Q: How can a helical binder cover a patch of oily side chains while satisfying the charged and polar groups around it? The patch here belongs to a metal-dependent transcriptional regulator from Halobacteriaceae.

The target sequence is: MDAHHYLRAVYRLTDDPEERVGTGALADAVERSPAATTGAVQRLEARGLLDYEPYQGVRLTADGRERAAALHEEYETLRRFLDGVLHIDDPDEEAAALLGVVSADVLQRLDETVIPPPDDSPERPPGQRD

The starting minibinder, of 66 residues, is: SNDENDSPEERAAKRRLRKLLRRTGKVLAKNLRKAKKSGDKKKAKALLKQIKDLQEIYDLVMKQTQ

Folding the sequences together gives this model.
Amino acid sequence: MDAHHYLRAVYRLTDDPEERVGTGALADAVERSPAATTGAVQRLEARGLLDYEPYQGVRLTADGRERAAALHEEYETLRRFLDGVLHIDDPDEEAAALLGVVSADVLQRLDETVIPPPDDSPERPPGQRD
Amino acid sequence: SNDENDSPEERAAKRRLRKLLRRTGKVLAKNLRKAKKSGDKKKAKALLKQIKDLQEIYDLVMKQTQ
């Protein structure tokens, strides 16, 4: 659960893979205490997914970035399903809660079957709003 | 993670996923009825396929989350 949130949060907080994210900014982004955040970062570093330097912050390793990019795509698939098919009021929060619970195979099947394909055209209004 | 050792949050998320898939089925069924009433056979056929695929997804999710 928490690993997915931390990896995705580091991925989102900077576009530069060499730039470190402060643990304070990370704690704020995942809405956890500093102590919980540091513990999670250390566990992810032990798994080779984060590179942690006390006082300088955290960055994704190459493996961590690959994993975080995949998690980002899974999150977006969930978000499109929740928003575009079910019209959930807070799809961001719901997608975050489901991340890591839904298998990649299930997400791929949802994307192929019930989620509308990404619009490859410019944003056009819905048919009811012509 | 092991289903028997799921946290309360993980169990709640799994129940919500199952509920959301059942709700998706209701949306597709409603759309199928509309397509049949309007005579849109191509859309009705596509929706029937989507409903069958969703049943397979639901069965997979049941195996994975129970």

A: It lays two helices against the site. All structures and binding effects here come from computer models, with nothing measured.

Q: What does swapping the binder's glutamine 50 to isoleucine do?

A: It is predicted to be strongly deleterious. Gln50, on the second helix, hydrogen-bonds to the backbone of target Thr113. Isoleucine's side chain cannot, which may explain why the mutant has no reliable placement.

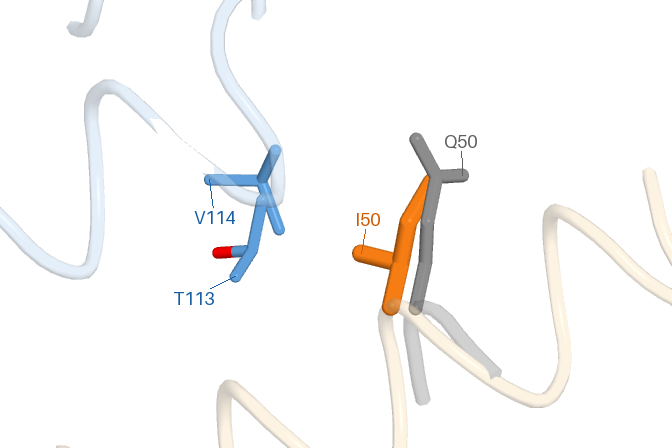
Glutamine 50 to isoleucine, overlaid on the earlier pose near target Thr113 and Val114, with the old side chain gray, the new orange and target residues blue. In every panel, a dashed line is a polar contact in that particular model; the description keeps to bonds found in a majority of the models.

Q: And isoleucine 57 to threonine?

A: This is predicted to be strongly deleterious too. Ile57, on the same helix, rests against target Arg109 and Leu110. Smaller, polar threonine probably covers them poorly, and no convincing complex emerges.

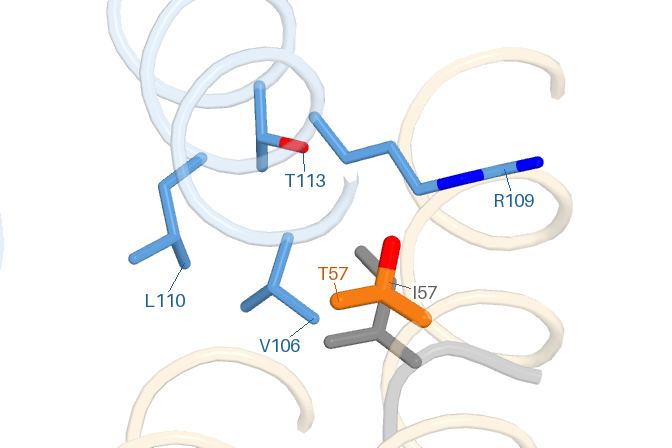
Isoleucine 57 to threonine, beside target Val106, Arg109, Leu110 and Thr113.

Q: What about leucine 17 to alanine with glutamine 50 to valine?

A: The pair is predicted to be strongly deleterious, leaving the binder's position uncertain. It shortens first-helix Leu17, which touches target Val102, and removes Gln50's hydrogen-bonding group. Either loss could be responsible.

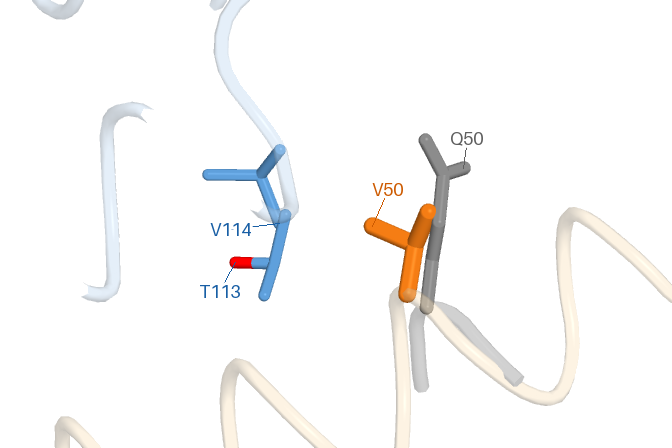
Glutamine 50 to valine, overlaid on the earlier pose near target Thr113 and Val114.

Q: How does isoleucine 57 to valine fare?

A: It is predicted to be deleterious, though less so than threonine. Valine still meets target Arg109 and Leu110, and binder Glu56 gains a salt bridge to that arginine. Staying nonpolar seems to preserve the docking, while isoleucine's extra carbon may fill the space better.

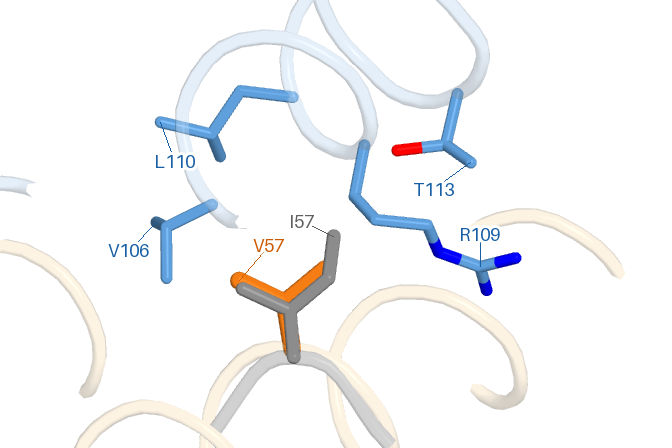
Isoleucine 57 to valine, beside target Val106, Arg109, Leu110 and Thr113.

Q: And glutamate 10 to leucine with isoleucine 57 to threonine?

A: This mutant is predicted to be strongly deleterious and cannot be placed reliably. Binder Glu10 only grazes target Met1. Threonine 57 does similar harm alone, so the leucine's effect is unclear.

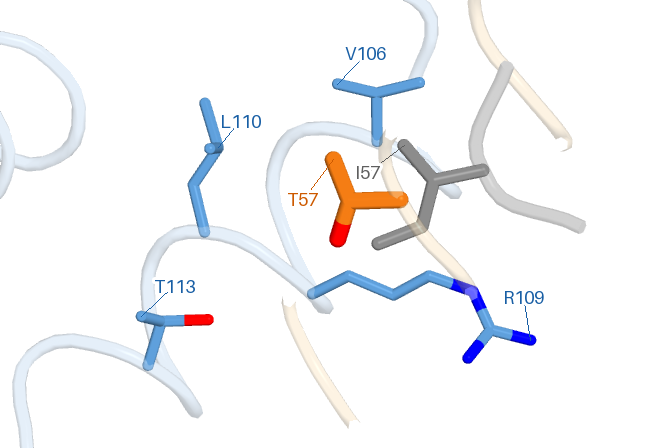
Isoleucine 57 to threonine, with target Arg109 and Leu110 nearby.

Q: What about leucine 60 to isoleucine with glutamine 64 to glutamate?

A: The combination is predicted to be beneficial and becomes the running best. On the second helix, Leu60 touches target Val106, whereas Ile60 meets Arg109, and in later models both. Glu64 keeps glutamine's hydrogen bond to target Ser103. Altered branching or a charged acceptor might help, but neither swap is isolated.

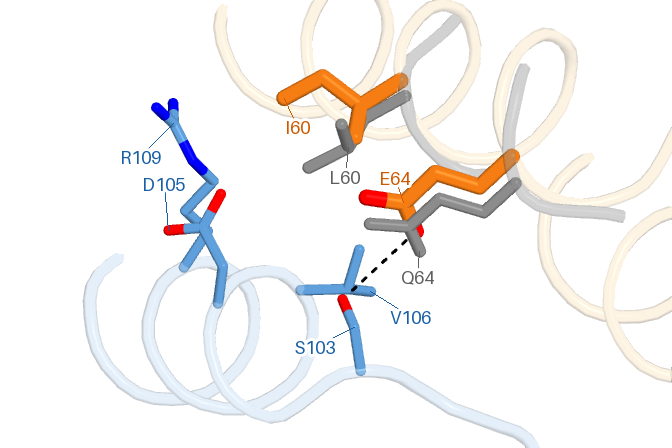
Leucine 60 to isoleucine and glutamine 64 to glutamate, near target Ser103, Asp105, Val106 and Arg109.

Q: On that background, what does leucine 32 to alanine do?

A: It is predicted to be neutral and is not kept. Neither side chain at this first-helix position makes lasting contact with the target.

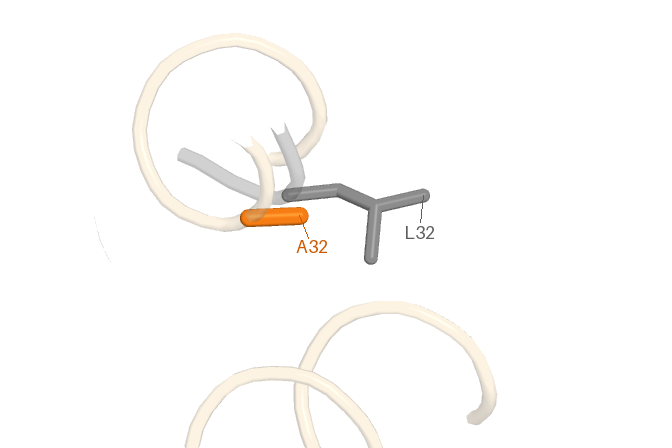
Leucine 32 to alanine, with no target residue close enough to draw.

Q: And arginine 23 to phenylalanine?

A: That swap is predicted to be deleterious. Arg23, on the first helix, lies against target Leu86 and hydrogen-bonds to its backbone. Phenylalanine keeps only the packing, and new contacts from binder Leu20 and Thr24 apparently fail to compensate.

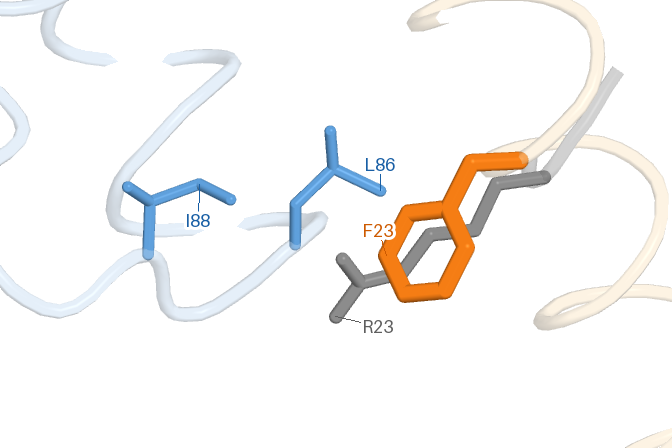
Arginine 23 to phenylalanine, beside target Leu86 and Ile88.

Q: What of lysine 14 to aspartate with isoleucine 57 to valine?

A: Together they are predicted to be strongly deleterious, with no dependable docking. Binder Lys14 leans on target Val101, which short, charged aspartate may cover poorly. Valine 57 is already unfavorable in the starting design, so both may contribute.

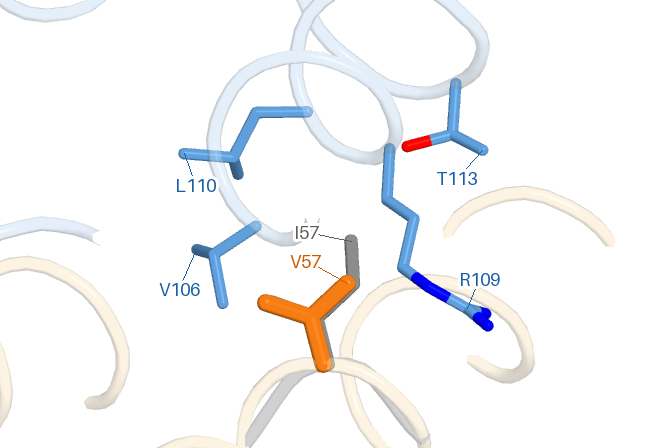
Isoleucine 57 to valine, overlaid on the earlier pose near target Arg109 and Leu110.

Q: How about leucine 20 to valine?

A: It is predicted to be strongly deleterious. Leu20, on the first helix, nestles against target Leu82 and Leu86. Valine keeps both and adds target Phe81, so the contacts alone do not explain the result.

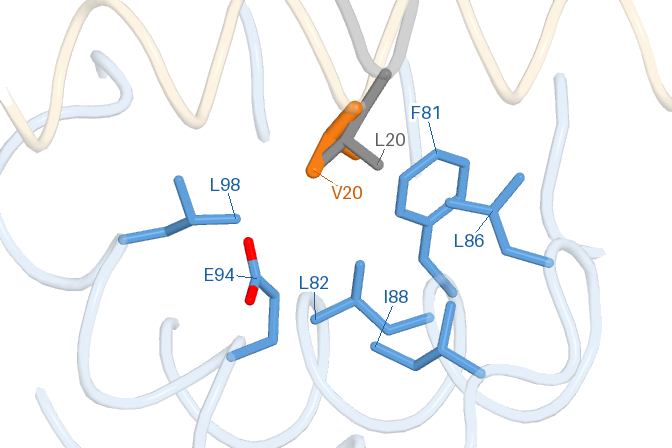
Leucine 20 to valine, among target Phe81, Leu82 and Leu86.

Q: And leucine 20 to tyrosine?

A: This is predicted to be beneficial, and Tyr20 joins Ile60 and Glu64 in the running best. It retains target Leu82 and Leu86, adds Phe81, Ile88, Glu94 and Leu98, and hydrogen-bonds to Glu94. The ring plausibly fills an oily hollow while the hydroxyl satisfies the acid at its edge.

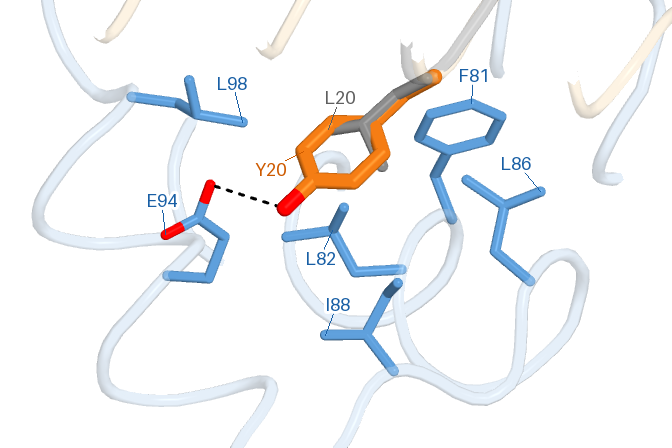
Leucine 20 to tyrosine, among target Phe81, Leu82, Leu86, Ile88, Glu94 and Leu98.

Q: What about tyrosine 20 to methionine with isoleucine 57 to arginine?

A: The mutant is predicted to be strongly deleterious and lacks a trustworthy placement. It gives up tyrosine's ring and hydroxyl and puts a positive charge where Ile57 meets target Arg109. Either change could do the damage.

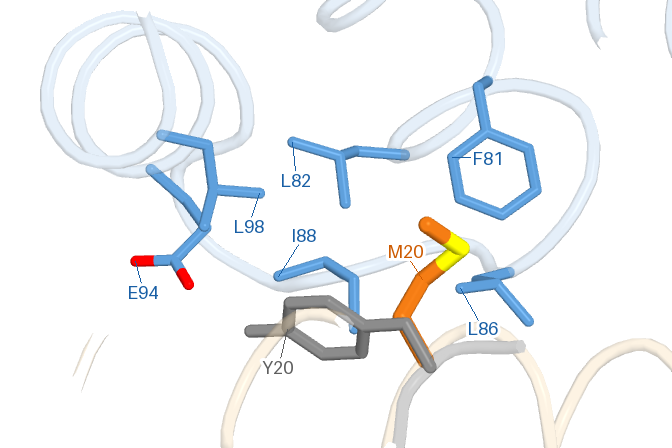
Tyrosine 20 to methionine, overlaid on the earlier pose near target Phe81, Leu86 and Glu94.

Q: And alanine 13 to leucine with leucine 54 to alanine?

A: The pair is predicted to be neutral, so the running best stands. Leu13 extends alanine's contact with target Val101 to Ala97 and Leu98, while position 54 only skims the target either way. Losses may offset that gain: binder Arg16 and Ile60 stop packing against target Glu94 and Val106, respectively, and binder Glu64 nears the like-charged target Asp105.

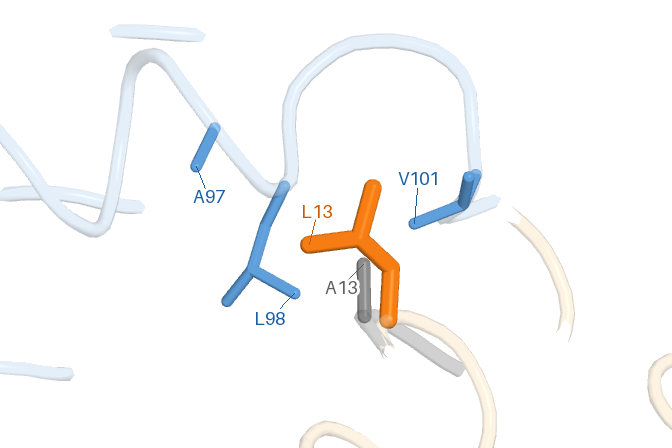
Alanine 13 to leucine, beside target Ala97, Leu98 and Val101.

Q: What happens with aspartate 53 to threonine and isoleucine 60 to tyrosine?

A: This mutant is predicted to be deleterious. Position 53 still touches target Thr113, but Tyr60 keeps only target Val106, losing Arg109, and binder Glu64 loses its bond to Ser103. The bulky ring may disturb this end of the helix, though the swaps cannot be separated.

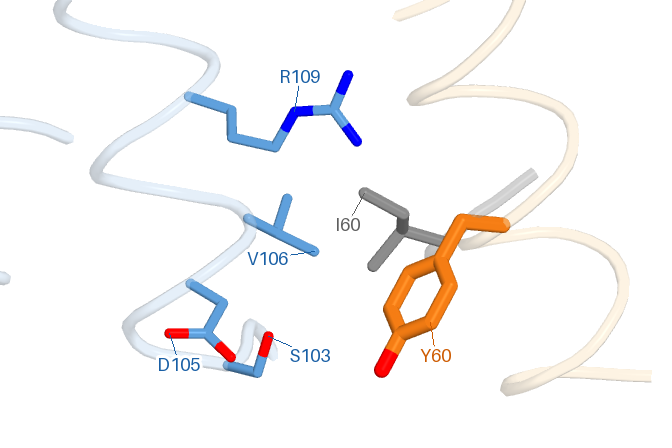
Isoleucine 60 to tyrosine, near target Ser103, Asp105, Val106 and Arg109.

Q: And threonine 24 to isoleucine?

A: It is predicted to be strongly deleterious. Thr24 touches target Phe81, and isoleucine adds Val85 and Leu86, while binder Ala13 loses target Val101. The extra bulk might nudge the first helix, but the contacts do not clearly explain so large a penalty.

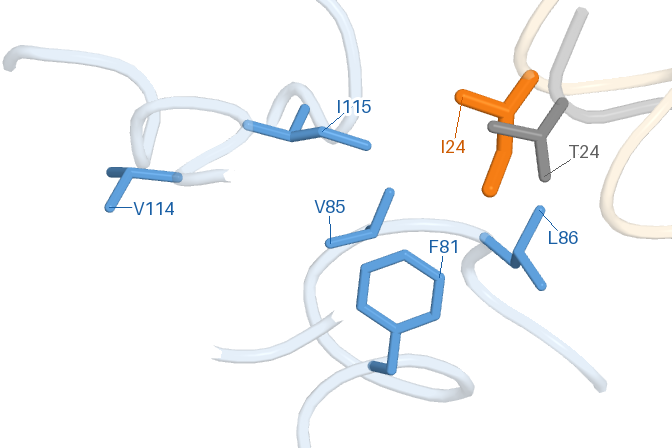
Threonine 24 to isoleucine, beside target Phe81, Val85 and Leu86.

Q: What does tyrosine 20 to arginine do?

A: The swap is predicted to be strongly deleterious. Of tyrosine's partners, arginine keeps only target Ile88. The binder shifts, and despite new contacts from its Glu10 and Ala13, its Leu17 leaves target Val102 and its Arg23 loses the backbone bond to Leu86. The oily hollow probably resists a buried charge.

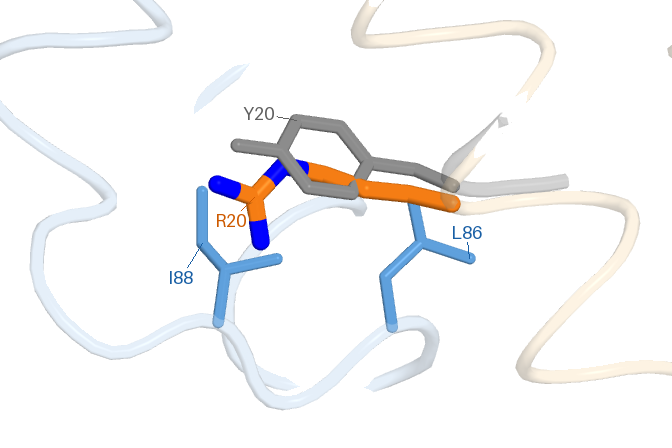
Tyrosine 20 to arginine, with the old binder overlaid on the new pose near target Leu86 and Ile88.

Q: Which design comes out best overall?

A: The one combining leucine 20 to tyrosine, leucine 60 to isoleucine and glutamine 64 to glutamate, a set predicted to be strongly beneficial relative to the start, with a confidently modelled interface.

Its sequence is: SNDENDSPEERAAKRRLRKYLRRTGKVLAKNLRKAKKSGDKKKAKALLKQIKDLQEIYDIVMKETQ

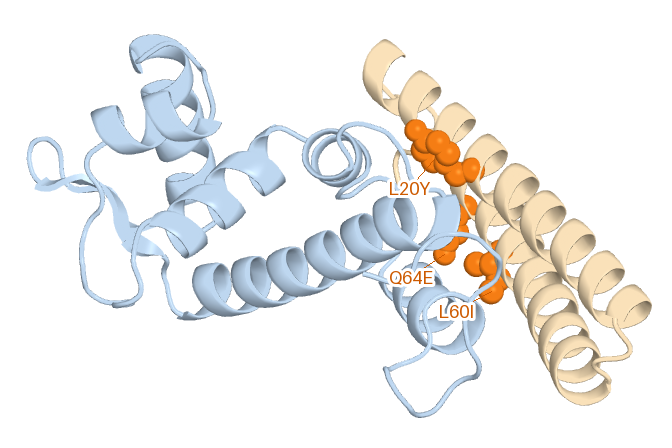
The whole final complex, with the target pale blue, the binder pale orange and side chains that differ from the start as orange spheres.

Q: What does this target want from a binder?

A: On the first helix, the predictions favor tyrosine at 20, spanning the nonpolar hollow and bonding to target Glu94. They also favor arginine at 23 to reach the target backbone, and small threonine at 24. Binder Ala13, Lys14 and Leu17 cover target Val101 and Val102, while Arg16 forms a salt bridge with Glu94.

On the second helix, they favor hydrogen-bonding glutamine at 50, isoleucine at 57 against target Arg109 and Leu110, and Ile60 together with Glu64. They disfavor valine or arginine at 20, smaller or polar residues at 57, isoleucine at 24, and trading hydrogen bonds to the target backbone for oily side chains. Touching more target residues does not by itself improve predicted binding.